# Substitutions in a minibinder against a CdiI C-terminal domain-containing protein

The target was a CdiI C-terminal domain-containing protein from Pseudomonadota.

Target sequence: MSGKSEFLFDKVSEYDLVFIDVVGEPSPQLLRAKVRRVYSCGKCFDDFSLCSEIDFVQASMAWGNMALAVGDQAFLFLSTISGRLYEDCWHGHMVVEEIEGDLYAIFQHKEMWLNEDMPPLLRENSRPDPKNSHTTAVRFDAVESYLLSLIEKAGR

Starting binder sequence: QPPPTEVDRIRLISYGREAVRRGLPELAEGLRRVAQDPQLYRRSVRFLRENPHGTPEELLRFLKSQ

Folding the sequences together gives this model.
Amino acid sequence: MSGKSEFLFDKVSEYDLVFIDVVGEPSPQLLRAKVRRVYSCGKCFDDFSLCSEIDFVQASMAWGNMALAVGDQAFLFLSTISGRLYEDCWHGHMVVEEIEGDLYAIFQHKEMWLNEDMPPLLRENSRPDPKNSHTTAVRFDAVESYLLSLIEKAGR
Amino acid sequence: QPPPTEVDRIRLISYGREAVRRGLPELAEGLRRVAQDPQLYRRSVRFLRENPHGTPEELLRFLKSQ
């Protein structure tokens, strides 16, 4: 496994990143999402159309079981297998929740890369998740900015 | 149990790819066996349907028990 500080860099290097609303579940583990923001493309599509709907396989196996459901918002790491969109099975999304009126991305389990190696931008904008003592909530704008910086660093 | 679908297949393929990429040799070996053994494949699809949000450790424990 790559170093903890490189976990998100590896993801942005290997997957396309979008921000989505989950709007349906056409069949078990096949989710329908409306794409709200596109941060990178080239792995799944030549580009992502704004406001397009996609179907993707929810493959994520995650500690603490932060499965996506209709109505959720998330950062989502996408790729394809045989023409079907799927999320990265190793924490392929970060659920975005409202906490006390502000949007936060939820990072599961300290073993996932946010331990002692947390980038200063994310650390300065993080708080304990009030719903789960094993997860960290990081302000949406900080996560977005950080991910964009990694995408640029990866030459995407 | 309904027969395996494209969604089931894609989930298992993605797990195999990630196990190799992340250097998880026991999980990668178990998933290689899934690709080669139709009965194990069907049992693994059943396991994933019954545990849709399970962890990699739970999947590995399942595969080792087979």

Every effect described here rests on a structure prediction model's assessment of the interface, so structures and outcomes alike were computed rather than measured.

## Trial 1: Arg11Thr+Glu57Met

In binder helix 1, Arg11 lay against target Gln29, Val57 and Ala59 and hydrogen-bonded to the Gln58 backbone, while Glu57 in helix 4 grazed target Trp63. The variant was predicted to bind more weakly than the starting design, which remained the working design. No reliable pose emerged. Threonine may have been too short to replace arginine, although neither substitution was tested alone.

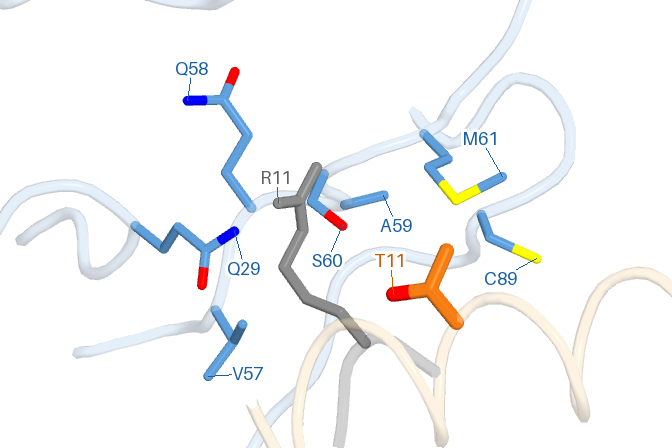
Arg11Thr, with the old side chain in gray, the new one in orange and target residues including Gln29, Val57 and Gln58 in blue. Here and below, any dashes link polar atoms that lie close in one sampled model; only those that persist from model to model count as bonds in the text.

## Trial 2: Ser14Trp

Binder Ser14, in helix 1, rested against target Tyr86. Tryptophan was predicted to be deleterious and was not kept. The binder could not be placed with confidence, possibly because the indole ring needed more room than the site offered.

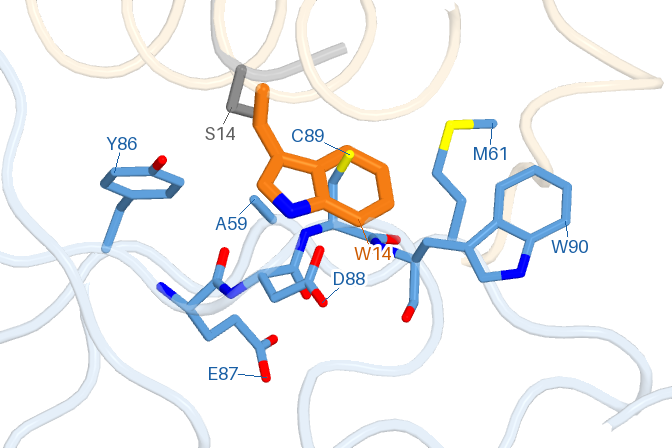
Ser14Trp laid onto the earlier design's pose, near target Tyr86, Cys89 and Trp90.

## Trial 3: Gly54Pro

Gly54, in a binder loop, made only marginal contact with target Met61 and Ala62. The proline variant was predicted to bind much more tightly and became the working design. Pro54 and neighboring His53 formed main-chain hydrogen bonds with target Ala62, and His53 also gained contact with target Gln58 and a hydrogen bond to the Ser60 backbone. Proline restricts backbone rotation and probably held the loop in a shape suited to this pairing.

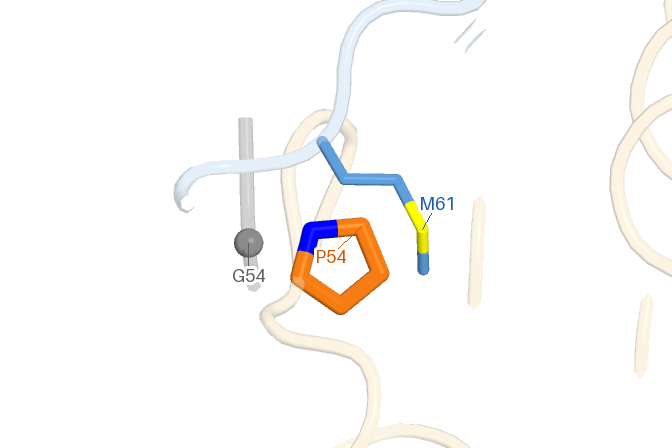
Gly54Pro beside target Met61.

## Trial 4: Glu18Phe

Glu18, in binder helix 1, touched target Cys89 and Trp90 and placed its negative charge near target Asp88. Phenylalanine was predicted to be beneficial and was carried forward. Its ring contacted target Met61, Cys89 and Trp90, while binder Leu59 lost contact with Met61. The gain plausibly came from removing charge repulsion and covering a nonpolar patch.

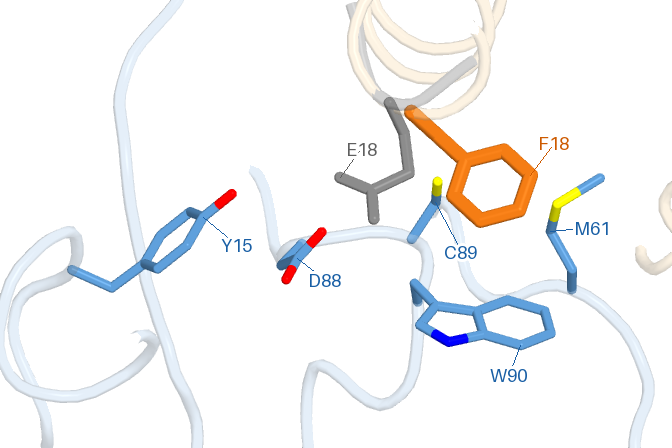
Glu18Phe among target Met61, Asp88, Cys89 and Trp90.

## Trial 5: Arg22His

Binder Arg22, in helix 1, lay against target Trp90 and formed a salt bridge with target Glu111. Histidine was predicted to be neutral, and arginine stayed. His22 retained the Trp90 contact without the salt bridge, suggesting that the charge pair contributed little.

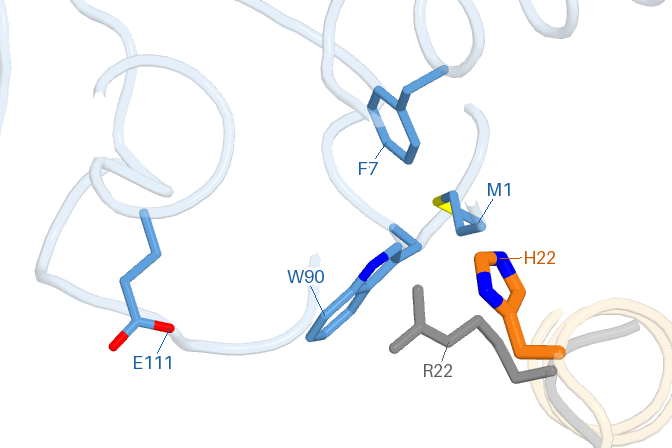
Arg22His near target Phe7, Trp90 and Glu111.

## Trial 6: Pro56Ile

Pro56, in binder helix 4, contacted target Met61 and Trp90. Predicted binding was about the same with isoleucine, which was not adopted. Ile56 touched the same residues, although binder Arg22 lost contact with target Trp90 and binder Thr55 with target Ala62. Another nonpolar side chain could apparently stand in for the proline ring.

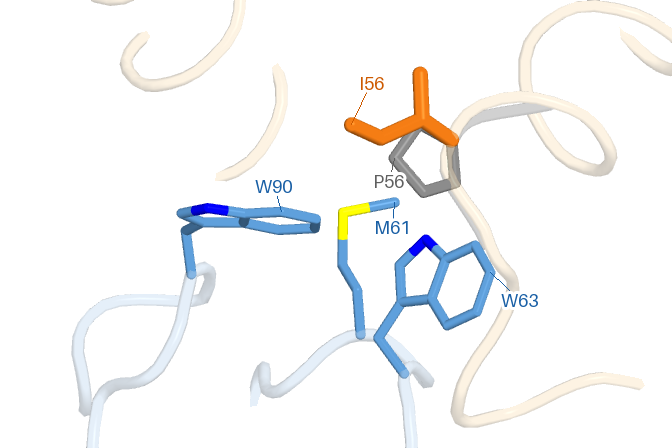
Pro56Ile with target Met61, Trp63 and Trp90.

## Trial 7: Ile13Tyr

Binder Ile13, in helix 1, leaned on target Ile81. Tyrosine was predicted to be neutral, leaving the working design unchanged. Tyr13 reached target Ile81 and Tyr86, and binder Ser14 gained a hydrogen bond to the target Cys89 backbone. These gains may have been offset elsewhere, as binder Tyr15 lost its hydrogen bond to target Ala59, and binder Arg17 and Thr55 lost contact with target Ile81 and Ala62, respectively.

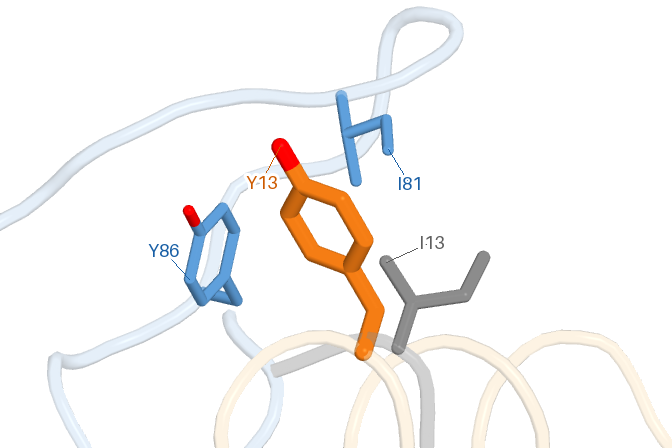
Ile13Tyr beside target Ile81 and Tyr86.

## Trial 8: Arg22Tyr

Tyrosine replaced binder Arg22, the partner of target Trp90 and Glu111. The variant was predicted to bind about as tightly as the working design and was set aside. Tyr22 contacted target Phe7 and Trp90. As with histidine, the salt bridge appeared dispensable.

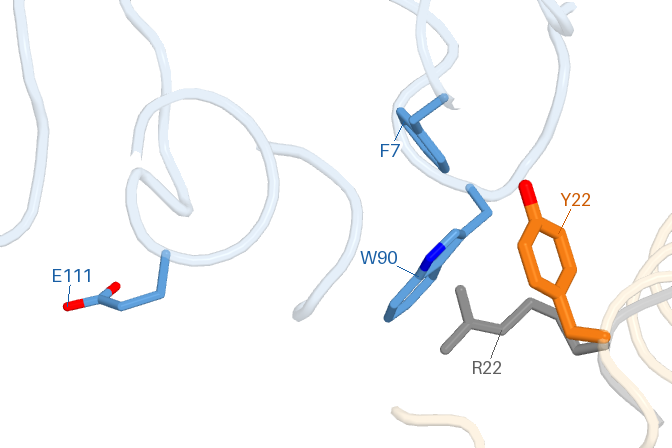
Arg22Tyr with target Phe7, Trp90 and Glu111.

## Trial 9: Ile10Val+Pro52Gln

Ile10, in binder helix 1, sat among target Val57, Ile81, Arg84 and Tyr86, and binder loop residue Pro52 touched target Gln29. Together the substitutions were predicted to be strongly deleterious and were dropped. The modelled complex was too uncertain to assign contacts. Valine may have underfilled the site, or losing proline may have loosened the loop.

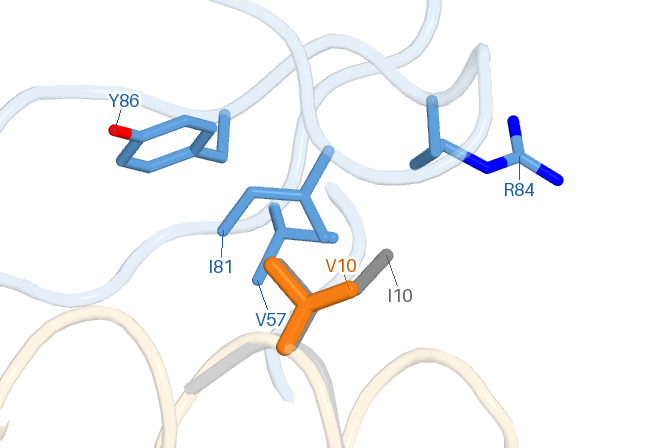
Ile10Val laid onto the earlier design's pose, among target Val57, Ile81, Arg84 and Tyr86.

## Trial 10: Ile13Met

Binder Ile13, in contact with target Ile81, was changed to methionine. This variant was predicted to bind much more weakly, so isoleucine stayed. No dependable pose was obtained. The contacts did not explain the result, and size alone was an unlikely cause because the larger tyrosine had been tolerated.

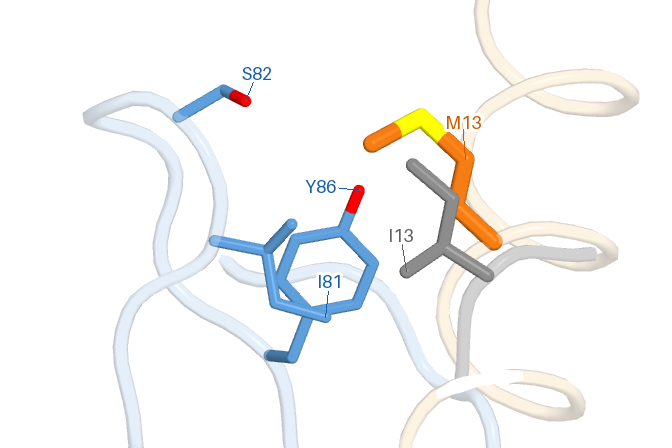
Ile13Met near target Ile81, Ser82 and Tyr86.

## Trial 11: Val7Gln+Arg22Lys

In binder helix 1, Val7 nestled against target Gln29, Leu30 and Val57, while Arg22 engaged target Trp90 and Glu111. The pair of substitutions was predicted to be strongly deleterious and was not kept. The binder's placement was uncertain. Because position 22 had tolerated other residues, a polar glutamine in valine's largely nonpolar site seemed the likelier cause, although it was not isolated.

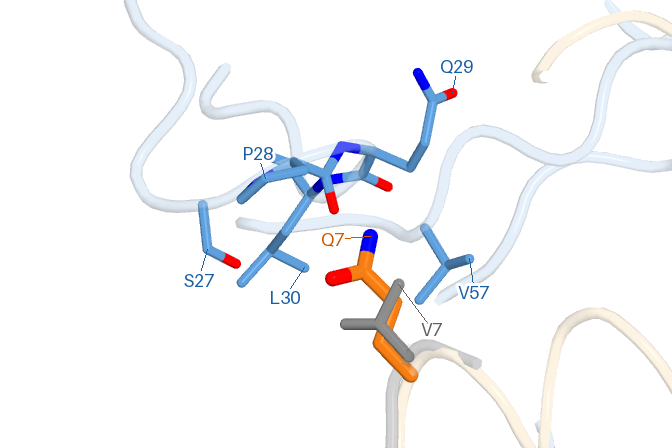
Val7Gln laid onto the earlier design's pose, near target Gln29, Leu30 and Val57.

## Trial 12: Pro56Val

Valine replaced binder Pro56, which lay against target Met61 and Trp90. The substitution was predicted to be neutral, and proline was retained. Val56 preserved those contacts, while binder Thr55 parted from target Ala62. Like isoleucine, valine probably supplied enough nonpolar surface for this patch.

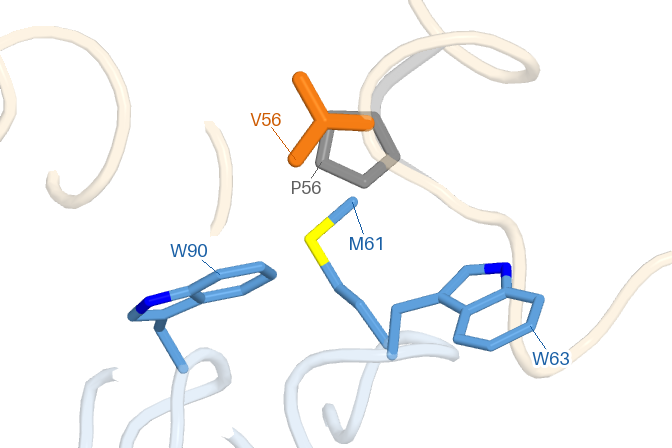
Pro56Val with target Met61, Trp63 and Trp90.

## Trial 13: Ser14Ala+Arg21Lys

In binder helix 1, Ser14 touched target Tyr86, and Arg21 formed a salt bridge with target Glu14 and a hydrogen bond with target Tyr15. The variant was predicted to bind more tightly and became the working design. Ala14 and Lys21 kept these interactions. Binder Arg17 gained a hydrogen bond to the target Thr80 backbone, and binder Arg11 lost contact with target Ala59. Alanine favors helices and may have suited the confined site, but neither substitution could be credited alone.

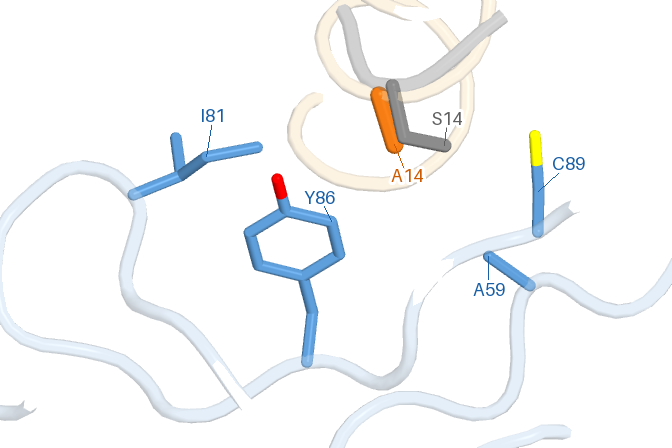
Ser14Ala among target Ala59, Ile81, Tyr86 and Cys89.

## Trial 14: Pro54Trp

Binder Pro54 shared a main-chain hydrogen bond with target Ala62. With tryptophan, the binder was predicted to bind more weakly, so proline stayed. Trp54 contacted target Met61 and made a backbone hydrogen bond to target Trp63. However, binder His53 lost its contact with target Gln58 and its bond to the Ser60 backbone, and binder Arg9 lost its hydrogen bond to target Ser82. The loop had probably shifted without proline's constraint.

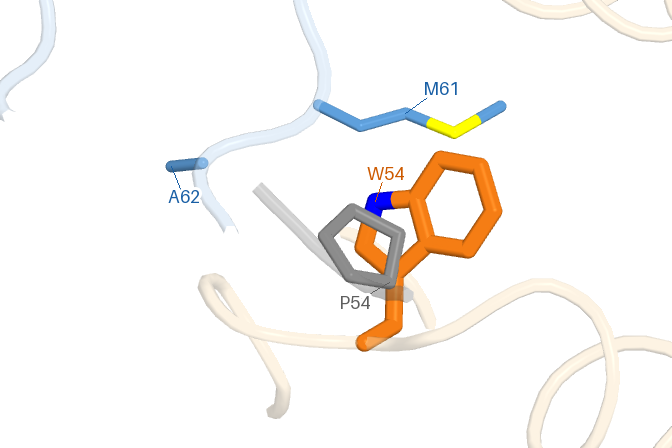
Pro54Trp beside target Met61 and Ala62.

## Trial 15: Ile10Thr+Lys21Met

Binder Ile10 contacted target Val57, Ile81 and Arg84, while binder Lys21 made polar interactions with target Glu14 and Tyr15. The combination was predicted to be strongly deleterious and was discarded. Thr10 touched target Val57, Ile81 and Tyr86. Met21 stayed against target Glu14 and Tyr15 without the salt bridge or hydrogen bond, and binder Arg11 lost its bond to target Gln58. A smaller, polar residue at position 10, the missing charge at position 21, or both could have been responsible.

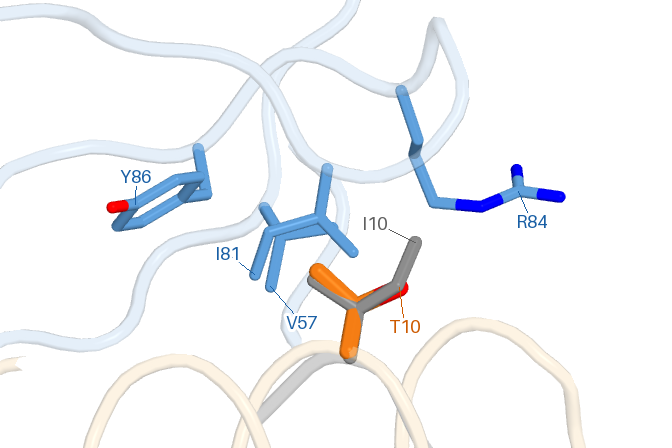
Ile10Thr among target Val57, Ile81, Arg84 and Tyr86.

## Trial 16: Ala14Met+Pro54Leu

Binder Ala14 rested on target Tyr86, and binder Pro54 paired with the target Ala62 backbone. Much weaker binding was predicted, and neither substitution was kept. No trustworthy pose resulted. Crowding at position 14 and a looser loop were both consistent with the earlier single substitutions at these positions.

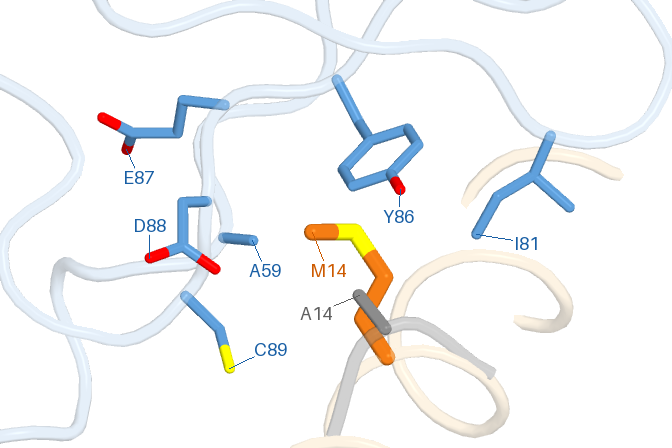
Ala14Met near target Ala59, Ile81, Tyr86 and Cys89.

## Trial 17: Arg11Tyr

Binder Arg11 lay along target Gln29 and Val57 and hydrogen-bonded to the Gln58 backbone. Tyrosine was predicted to be strongly deleterious and was not adopted. Tyr11 kept these interactions and added packing against target Gln58 and Ala59, so its own contacts did not explain the result. Binder Val7, however, separated from target Gln29 and Leu30, and binder His53 lost a hydrogen bond to target Ser60. The rigid ring may have displaced neighboring parts of the interface.

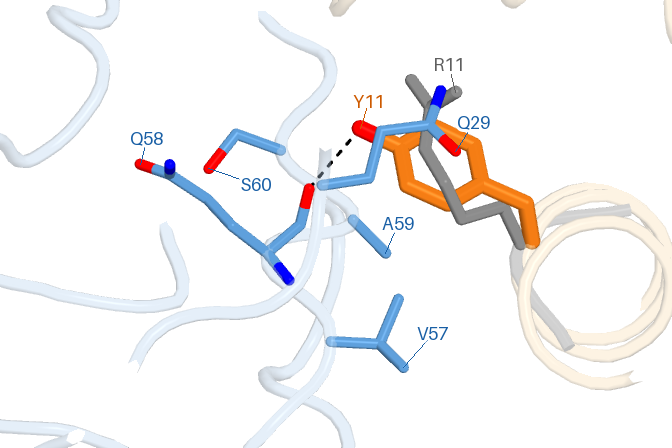
Arg11Tyr with target Gln29, Val57, Gln58 and Ala59.

## Trial 18: Glu6Trp+Ala14Asp

In binder helix 1, Glu6 formed a salt bridge with target Arg84, and Ala14 touched target Tyr86. The variant was predicted to bind much more weakly and was dropped. Its position on the target was unresolved. Tryptophan could not form the salt bridge, and aspartate probably brought a negative charge into a tight space near target Glu87 and Asp88, but these effects were not separated.

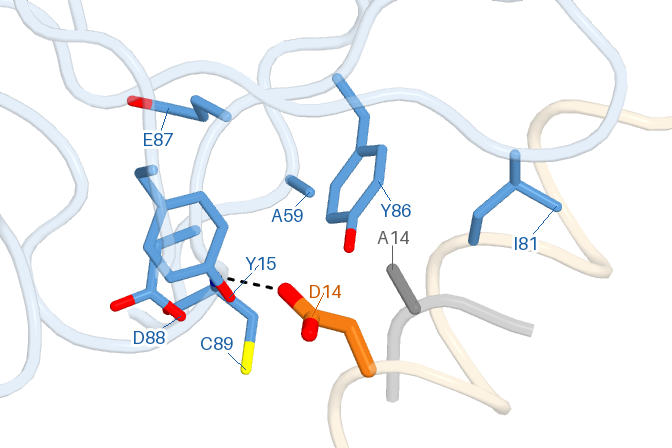
Ala14Asp near target Tyr86, Glu87, Asp88 and Cys89.

## Trial 19: His53Gly

Binder loop residue His53 contacted target Gln58 and Ala67 and hydrogen-bonded to target Ser60 and the Ala62 backbone. Glycine was predicted to be deleterious, so histidine stayed. Gly53 only skimmed target Ser60, Met61 and Ala62. Binder Tyr15 gained a hydrogen bond to the target Ser60 backbone, while binder Pro56 lost contact with target Trp90. Removing the imidazole ring probably cost the loop both an anchor and some rigidity.

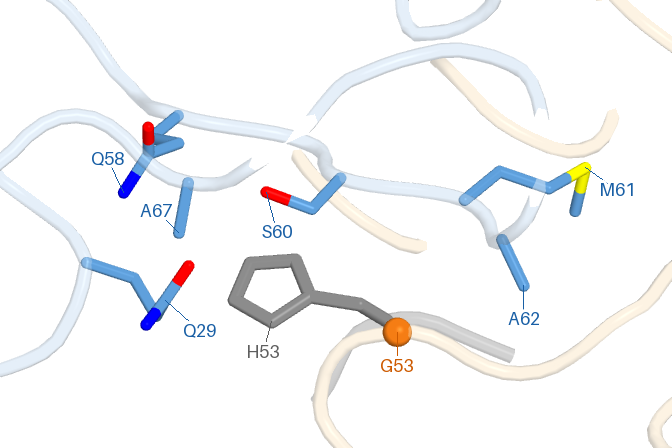
His53Gly among target Gln58, Ser60, Ala62 and Ala67.

## Ser14Ala+Glu18Phe+Arg21Lys+Gly54Pro

The best design overall carried these substitutions from trials 3, 4 and 13. It was predicted to bind much more tightly than the starting design, and its interface was modelled with confidence.

Final binder sequence: QPPPTEVDRIRLIAYGRFAVKRGLPELAEGLRRVAQDPQLYRRSVRFLRENPHPTPEELLRFLKSQ

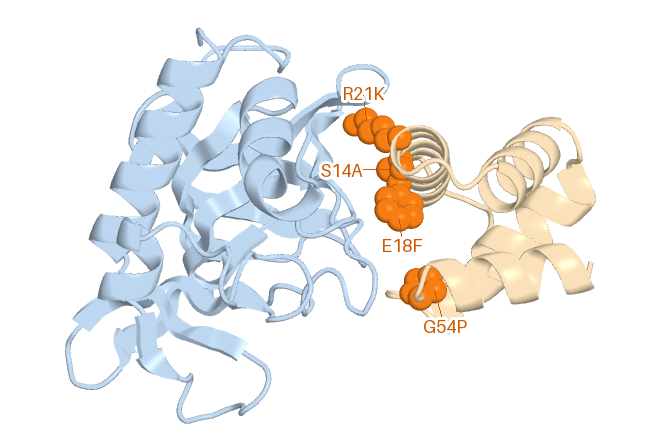
The whole final complex, with the target in pale blue, the binder in pale orange and side chains that differ from the start as orange spheres.

## What the predictions favored

Binder helix 1 and the segment from His53 to Pro56 carried the interface. On the helix, the predictions favored phenylalanine over glutamate at position 18, against target Met61, Cys89 and Trp90, and a small, uncharged residue at position 14, against target Tyr86. They also favored flexible Arg11 reaching the target Gln58 backbone. Evidence from paired substitutions alone supported nonpolar Val7 and Ile10 around target Val57, Glu6 opposite target Arg84, and a positive charge at binder position 21 opposite target Glu14.

In the binder loop, the predictions favored His53 followed by Pro54 along target Ser60 to Ala62, with proline giving the largest gain. Binder position 56 accepted proline, valine or isoleucine, position 22 accepted arginine, histidine or tyrosine, and position 13 accepted isoleucine or tyrosine.

The predictions argued against bulk at binder position 14, tyrosine at 11, methionine at 13, glycine at 53 and loss of proline at 54. With less certainty, they also disfavored a polar residue at 7, smaller residues at 10 and a negative charge at 14.